# Shaping a minibinder against a Bacillota DNA-binding protein

The starting design was a helical minibinder of 64 residues, set against a DNA-binding protein from Bacillota.

Target: MYKHILNLLDKGDIEYKSFKHEPVLDYKKAKKVRERFNFEGVESKSLFIKSKSGKYYVFVTVKGTRLDSKKMKKLLGEKVSIASGKELTEKTDCIPGCAAPFGYSKEITLIIDKNIFSYDKFVFSPAKPEITIEIRTKDIKKILDVSENKIIYY

Starting design: MTLEEAYEEALEEYFPNEELNEKADEAYEYFRPAYAMGEYGTPEEVIDDMKELYRDEIEDAFNN

The two are predicted to dock like this:
């Protein structure tokens, strides 16, 4: 997944900052990394969800956003639930807790929270716990344009 | 409060039957490592998303 995310950034001609640090595998490590680098961008939050009919989605939003299940049901036409940790690993190559906002195989639909675009910069993990990437939020659309995934805006 | 403590309280209060217990357990397997890696700021934020994902099922159990 990491190489595919880098390929999307290159294919989209995206200018980005990359920060290498200790692996963020627990809450204390996450806090230390944030304090050391003092990231300017809004931090991403990704939920791997499945619909009642068995379709898989990644909901890409910002940290601190609460899921609105009624809005999601209206958007998708059916209820969703969280996918299991086993399903995440089997369907996506992500390790549990390290879901990226991009880089998924084409059968997975991306649900993009439009609220992301109210921020200037976007900070995310590229499916590696030791790397953090920062991009201009507006460049997310360029990434989506070169992605093969179906895109739904939330 | 730890995430485990918050989850145990939520399980008792919002997921009281076997079907809801199973859903909560599966969801917790997803959310626990997400919290550990910093996607959530507090245990309460995790519990709020879990409750929201199963809002209708919880309401049905509460009203019956």
């Amino acid at each position: 997944m990491y190489k595919h995310i880098l390929n999307l950034l290159d294919k989209g001609d995206i200018e980005y900052k990359s920060f290498k640090h200790e692996p963020v595998l627990d809450y204390k490590k996450a806090k230390k990394v944030r304090e050391r680098f003092n990231f300017e961008g809004v931090e991403s939050k990704s939920l791997f969800i499945k619909s009642k009919s068995g379709k898989y989605y990644v909901f890409v939003t910002v940290k601190g956003t609460r899921l609105d299940s009624k809005k999601m049901k209206k958007l998708l036409g059916e209820k969703v639930s969280i996918a299991s940790g086993k399903e995440l690993t089997e369907k996506t190559d992500c390790i549990p807790g390290c879901a990226a906002p991009f880089g998924y195989s084409k059968e997975i639909t991306l649900i993009i929270d439009k609220n992301i675009f109210s921020y200037d910069k976007f900070v995310f993990s590229p499916a590696k716990p030791e790397i953090t990437i920062e991009i201009r939020t507006k460049d997310i659309k360029k990434i989506l344009d070169v992605s093969e995934n179906k895109i739904i805006y939330y | 409060m730890t995430l485990e403590e918050a989850y145990e309280e939520a399980l008792e209060e919002y997921f009281p039957n076997e079907e809801l217990n199973e859903k909560a357990d599966e969801a917790y397997e997803y959310f626990r490592p997400a919290y550990a890696m910093g996607e959530y700021g507090t245990p309460e934020e995790v519990i709020d998303d879990m409750k929201e994902l199963y809002r209708d099922e919880i309401e049905d159990a509460f009203n019956n």

Its second helix laid Y30 and F31 against the target's strands around I82, and M37 among the target's loops near L25 and G97. The binder's following loop crossed target K45, and its third helix ran past target L67, S69 and K79.

All structures and binding outcomes here are computed predictions, untested by experiment. Each candidate was made from the incumbent, the best design so far, and compared with it.

## The third helix and its neighbours

The first candidate combined A27→F, Y40→Q and E52→R, and scored far below the starting design, with no reliable pose. Binder A27 had only grazed target I82, Y40 had rested on target K45, and E52 had hydrogen-bonded to target S69. Crowding, lost packing or broken hydrogen bonds could each have contributed.

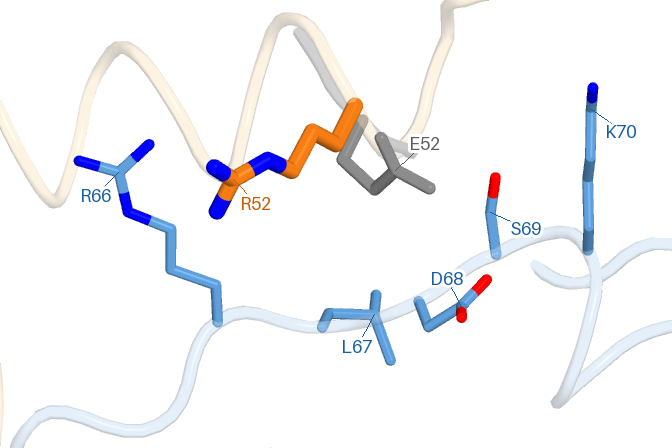
E52→R overlaid on the earlier pose near target R66 to K70, with the old side chain gray, the new one orange and target residues blue. Here and below, any dashes link polar atoms that lie close in one sampled model; the text follows the consensus of the predictions, so the two can differ.

With P16→I and L53→F, the candidate was predicted to bind more tightly and became the incumbent. Loop position 16 made no lasting target contact either way. In helix 3, F53 kept leucine's contacts with target L67, S81 and I82 and added I49 and V80. Fuller coverage of this hydrophobic patch was the likelier cause, although neither change was tested alone.

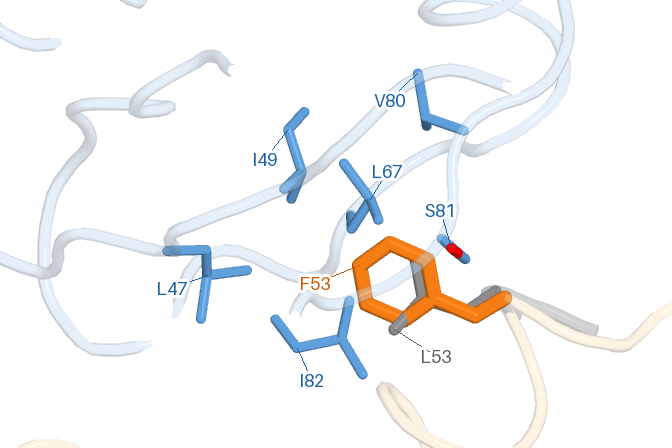
L53→F among target L47, I49, L67, V80, S81 and I82.

E57→A scored below the incumbent. Alanine could not keep this helix 3 position's salt bridge to target K79, and binder M37 and D48 also lost contact with target I95 and R66, respectively. The charge pair probably helped in this setting.

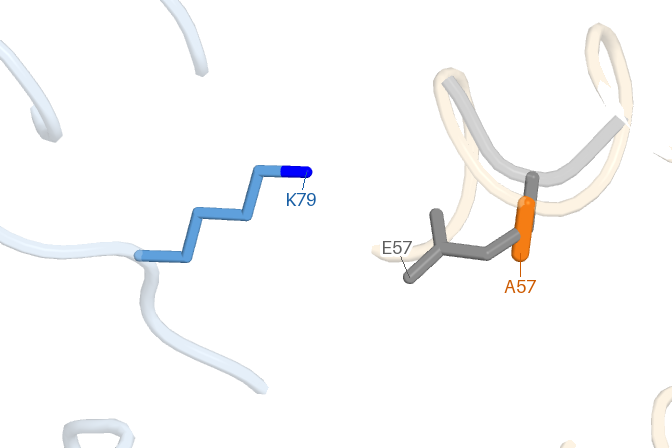
E57→A beside target K79.

## The end of the second helix

A34→V was predicted to bind far more weakly, and the complex had no dependable pose. The alanine had just brushed target G97. Branched valine may have been too bulky there, and it also suits helices less well.

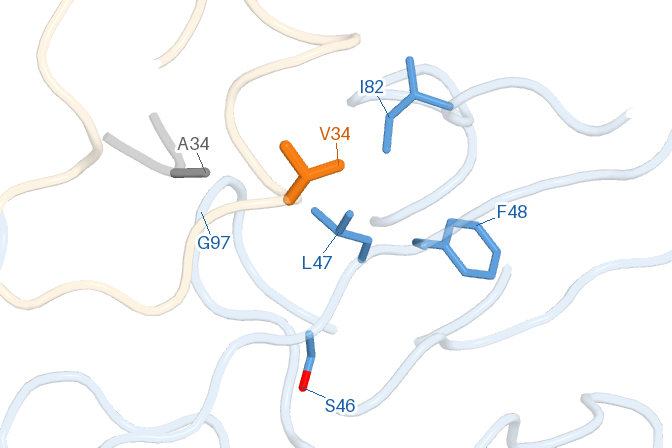
A34→V overlaid on the earlier pose near target S46, L47, F48, I82 and G97.

Y35→F scored about level with the incumbent and was not kept. Either ring lay against target Y27, suggesting that the hydroxyl mattered little. A new salt bridge from binder D48 to target R66 brought no net benefit.

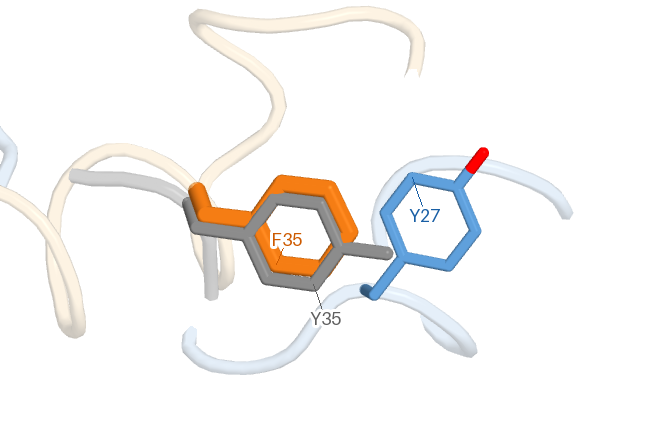
Y35→F against target Y27.

The pair P33→K and G41→P scored below the incumbent. Lysine still rested on target P96, but proline in the binder's loop lost glycine's backbone hydrogen bond to target Y27, as did Y35 its packing on that residue. Proline restricts the backbone and lacks an amide hydrogen, making it a plausible but unproven culprit.

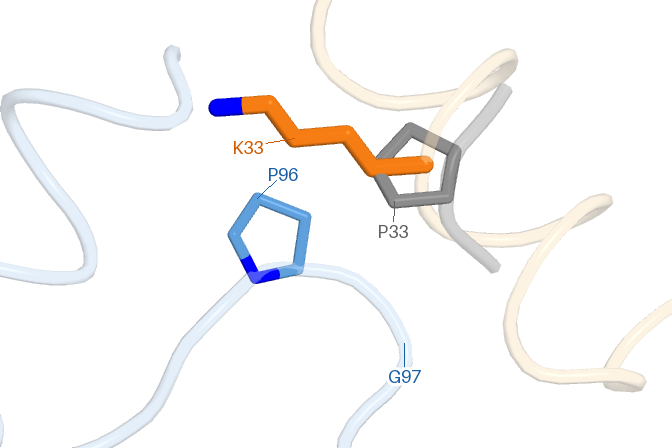
P33→K near target P96 and G97.

## The aromatic side chains

Together, F31→G, Y40→Q and D49→Y scored far below the incumbent, leaving the pose uncertain. They removed the rings lying on target I82 and K45, along with the helix 3 carboxylate paired with that lysine. Glycine also tends to loosen helices, so several explanations were open.

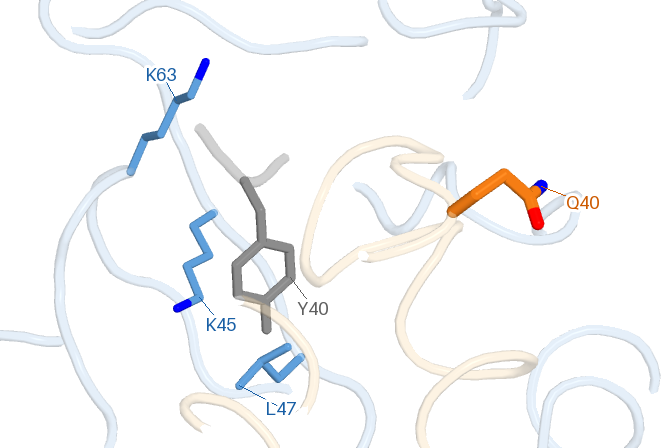
Y40→Q overlaid on the earlier pose near target K45, L47 and K63.

For F31→Y alone, the prediction was weaker binding. The ring still met target I82, but binder D49 lost its hydrogen bond to the backbone of target L67, while new contacts formed elsewhere. A hydroxyl may fit poorly in this nonpolar spot and shift the binder.

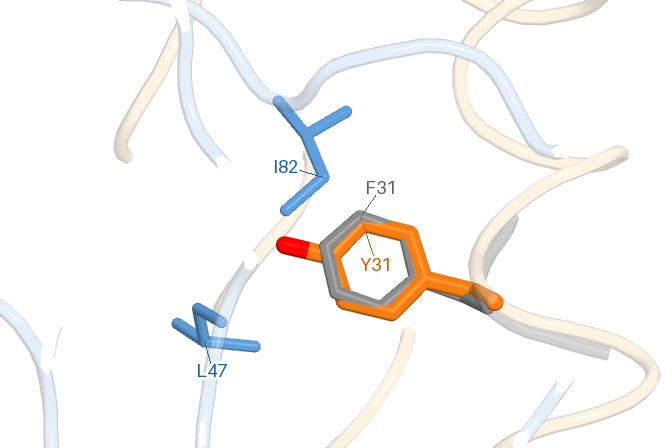
F31→Y beside target L47 and I82.

Y35→E also scored below the incumbent. Glutamate only skimmed target L25, D26 and Y27, and binder A36 lost its backbone hydrogen bond to that tyrosine. Since phenylalanine had been tolerated, the missing ring or a new charge near target D26 probably explained the drop.

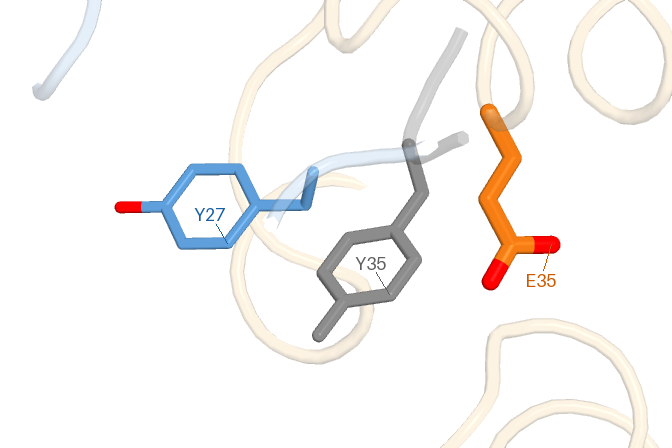
Y35→E beside target Y27.

A candidate carrying Y30→R and E52→R was predicted to bind far more weakly and could not be placed reliably. Binder Y30 had packed against target L47, F48 and I82 and hydrogen-bonded to the F48 backbone, while E52 had held target S69. Arginine likely suits such a lysine-rich face poorly, though the two changes could not be separated.

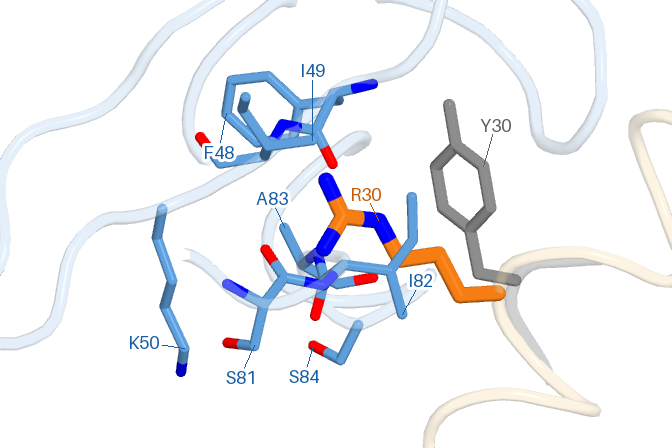
Y30→R overlaid on the earlier pose near target F48 to K50 and S81 to S84.

## The turn into the loop

A36→E left the score essentially unchanged, and the incumbent stayed. This helix 2 position kept its backbone hydrogen bond to target Y27, and the glutamate side chain added another to that residue's backbone. An exposed bond like this may gain little over bonding to water.

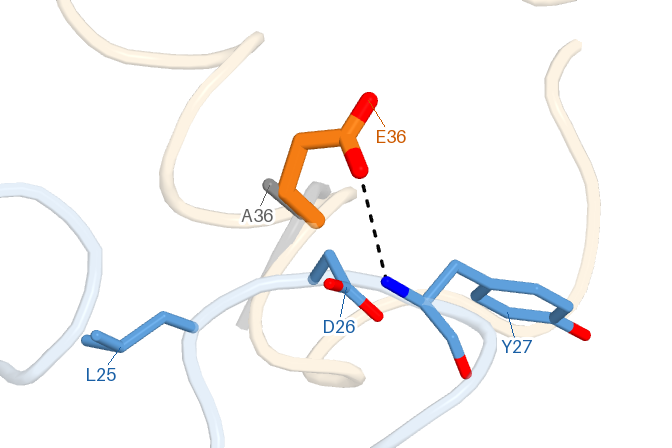
A36→E beside target L25, D26 and Y27.

M37→K scored far below the incumbent, with no credible pose. Methionine had nestled among target L25, I95, G97 and C98. Lysine has a similar reach, so the likely problem was burying a charge in a largely nonpolar pocket.

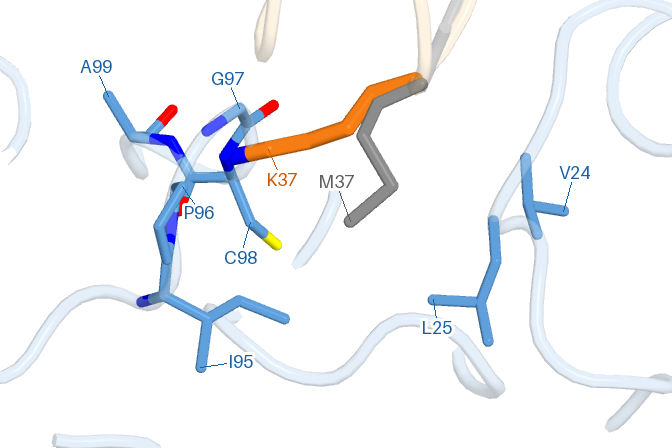
M37→K overlaid on the earlier pose near target V24, L25 and I95 to A99.

Making E39→F and Y40→E in the loop gave much weaker predicted binding and an unresolved pose. Both original residues had lain against target K45, and E39 had hydrogen-bonded to the backbone of target S46. Phenylalanine's side chain cannot make that bond, and glutamate lacks tyrosine's flat surface; either loss could have mattered.

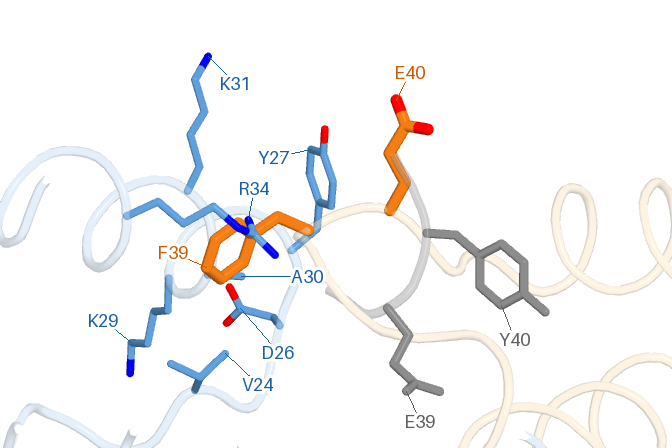
E39→F and Y40→E overlaid on the earlier pose, with target V24, D26, Y27, K29, A30, K31 and R34.

Y30→I with M37→W likewise scored far below the incumbent, without a trustworthy pose. Both side chains stayed hydrophobic, so shape probably mattered too. Isoleucine lacks the reach and hydroxyl that tyrosine brought to target F48, and rigid tryptophan may not fit methionine's pocket.

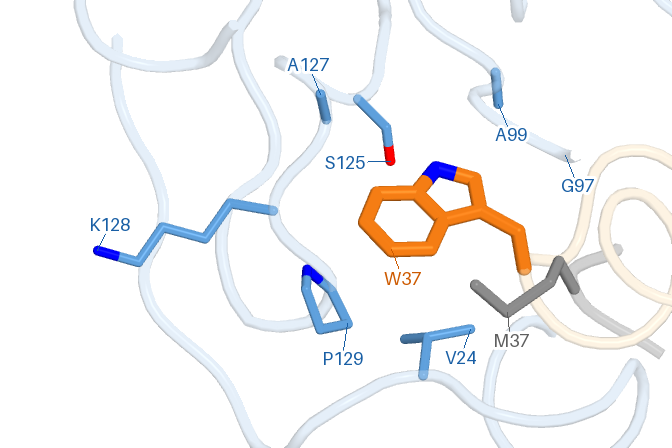
M37→W with target V24, G97, A99, S125, A127, K128 and P129.

## The loop and the third helix

The candidate with A36→E, E39→Q and F62→L scored above the incumbent and replaced it. Binder E36 repeated the bonds that had made little difference alone, and position 62 in helix 3 had no stable target contact. Q39 left target K45, kept the bond to the S46 backbone and added one to the G97 backbone. An amide can donate hydrogen bonds where a carboxylate only accepts them, which may explain the gain, but this change was not isolated.

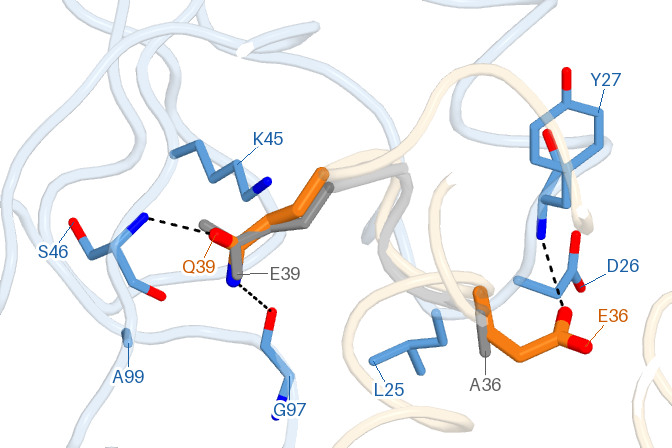
E39→Q and A36→E with target L25, D26, Y27, K45, S46, G97 and A99.

Y40→W was predicted to bind more tightly still and was carried forward. Tryptophan lay on target K45 as tyrosine had, perhaps covering the lysine better with its broader ring. Binder E26 gained a salt bridge to target K50, and binder A27 and E29 settled against target I82 and S84. The binder's Y30 and Q39 lost their bonds to target F48 and G97, and E57 its bridge to target K79, so none of these was indispensable.

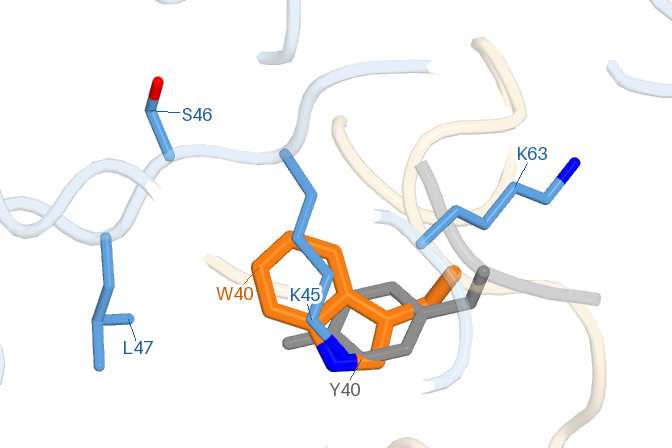
Y40→W near target K45, S46, L47 and K63.

P33→V, D49→E and F53→Y together scored far below the incumbent and gave no convincing pose. Binder P33 had rested on target P96, D49 had linked target K45 and the L67 backbone, and F53 had filled the hydrophobic patch. A longer acid or a buried hydroxyl might have upset the fit, as might replacing the proline.

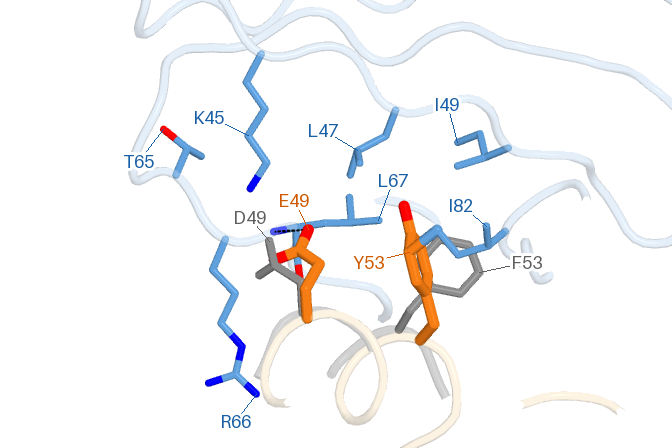
F53→Y and D49→E with target K45, L47, I49, T65, R66, L67 and I82.

## The whole interface

The best design carried P16→I, A36→E, E39→Q, Y40→W, L53→F and F62→L. It scored far above the start, with a confidently predicted interface.

Final design: MTLEEAYEEALEEYFINEELNEKADEAYEYFRPAYEMGQWGTPEEVIDDMKEFYRDEIEDALNN

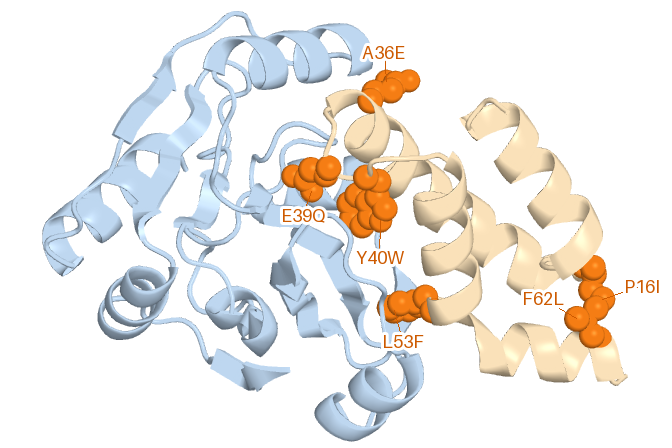
The final complex, with the target pale blue, the binder pale orange and side chains differing from the start shown as orange spheres.

The predictions favored aromatic side chains over the target's hydrophobic strands around L47, I49 and I82: tyrosine at binder position 30 and phenylalanine at 31 and 53. They also favored methionine at 37 in the pocket by target L25 and C98, small alanine at 34, and tryptophan at 40 over target K45. Either tyrosine or phenylalanine served at 35, although that position had no steady contact in the final model.

Around this core, the best model used binder Q39 to reach the target's backbone, D49 to pair with target K45, and E52 to hold target S69; these preferences rested on combined changes. The single changes argued against a positive charge at binder position 37, branching at 34, a hydroxyl at 31, an acid at 35 and trimming 57 to alanine.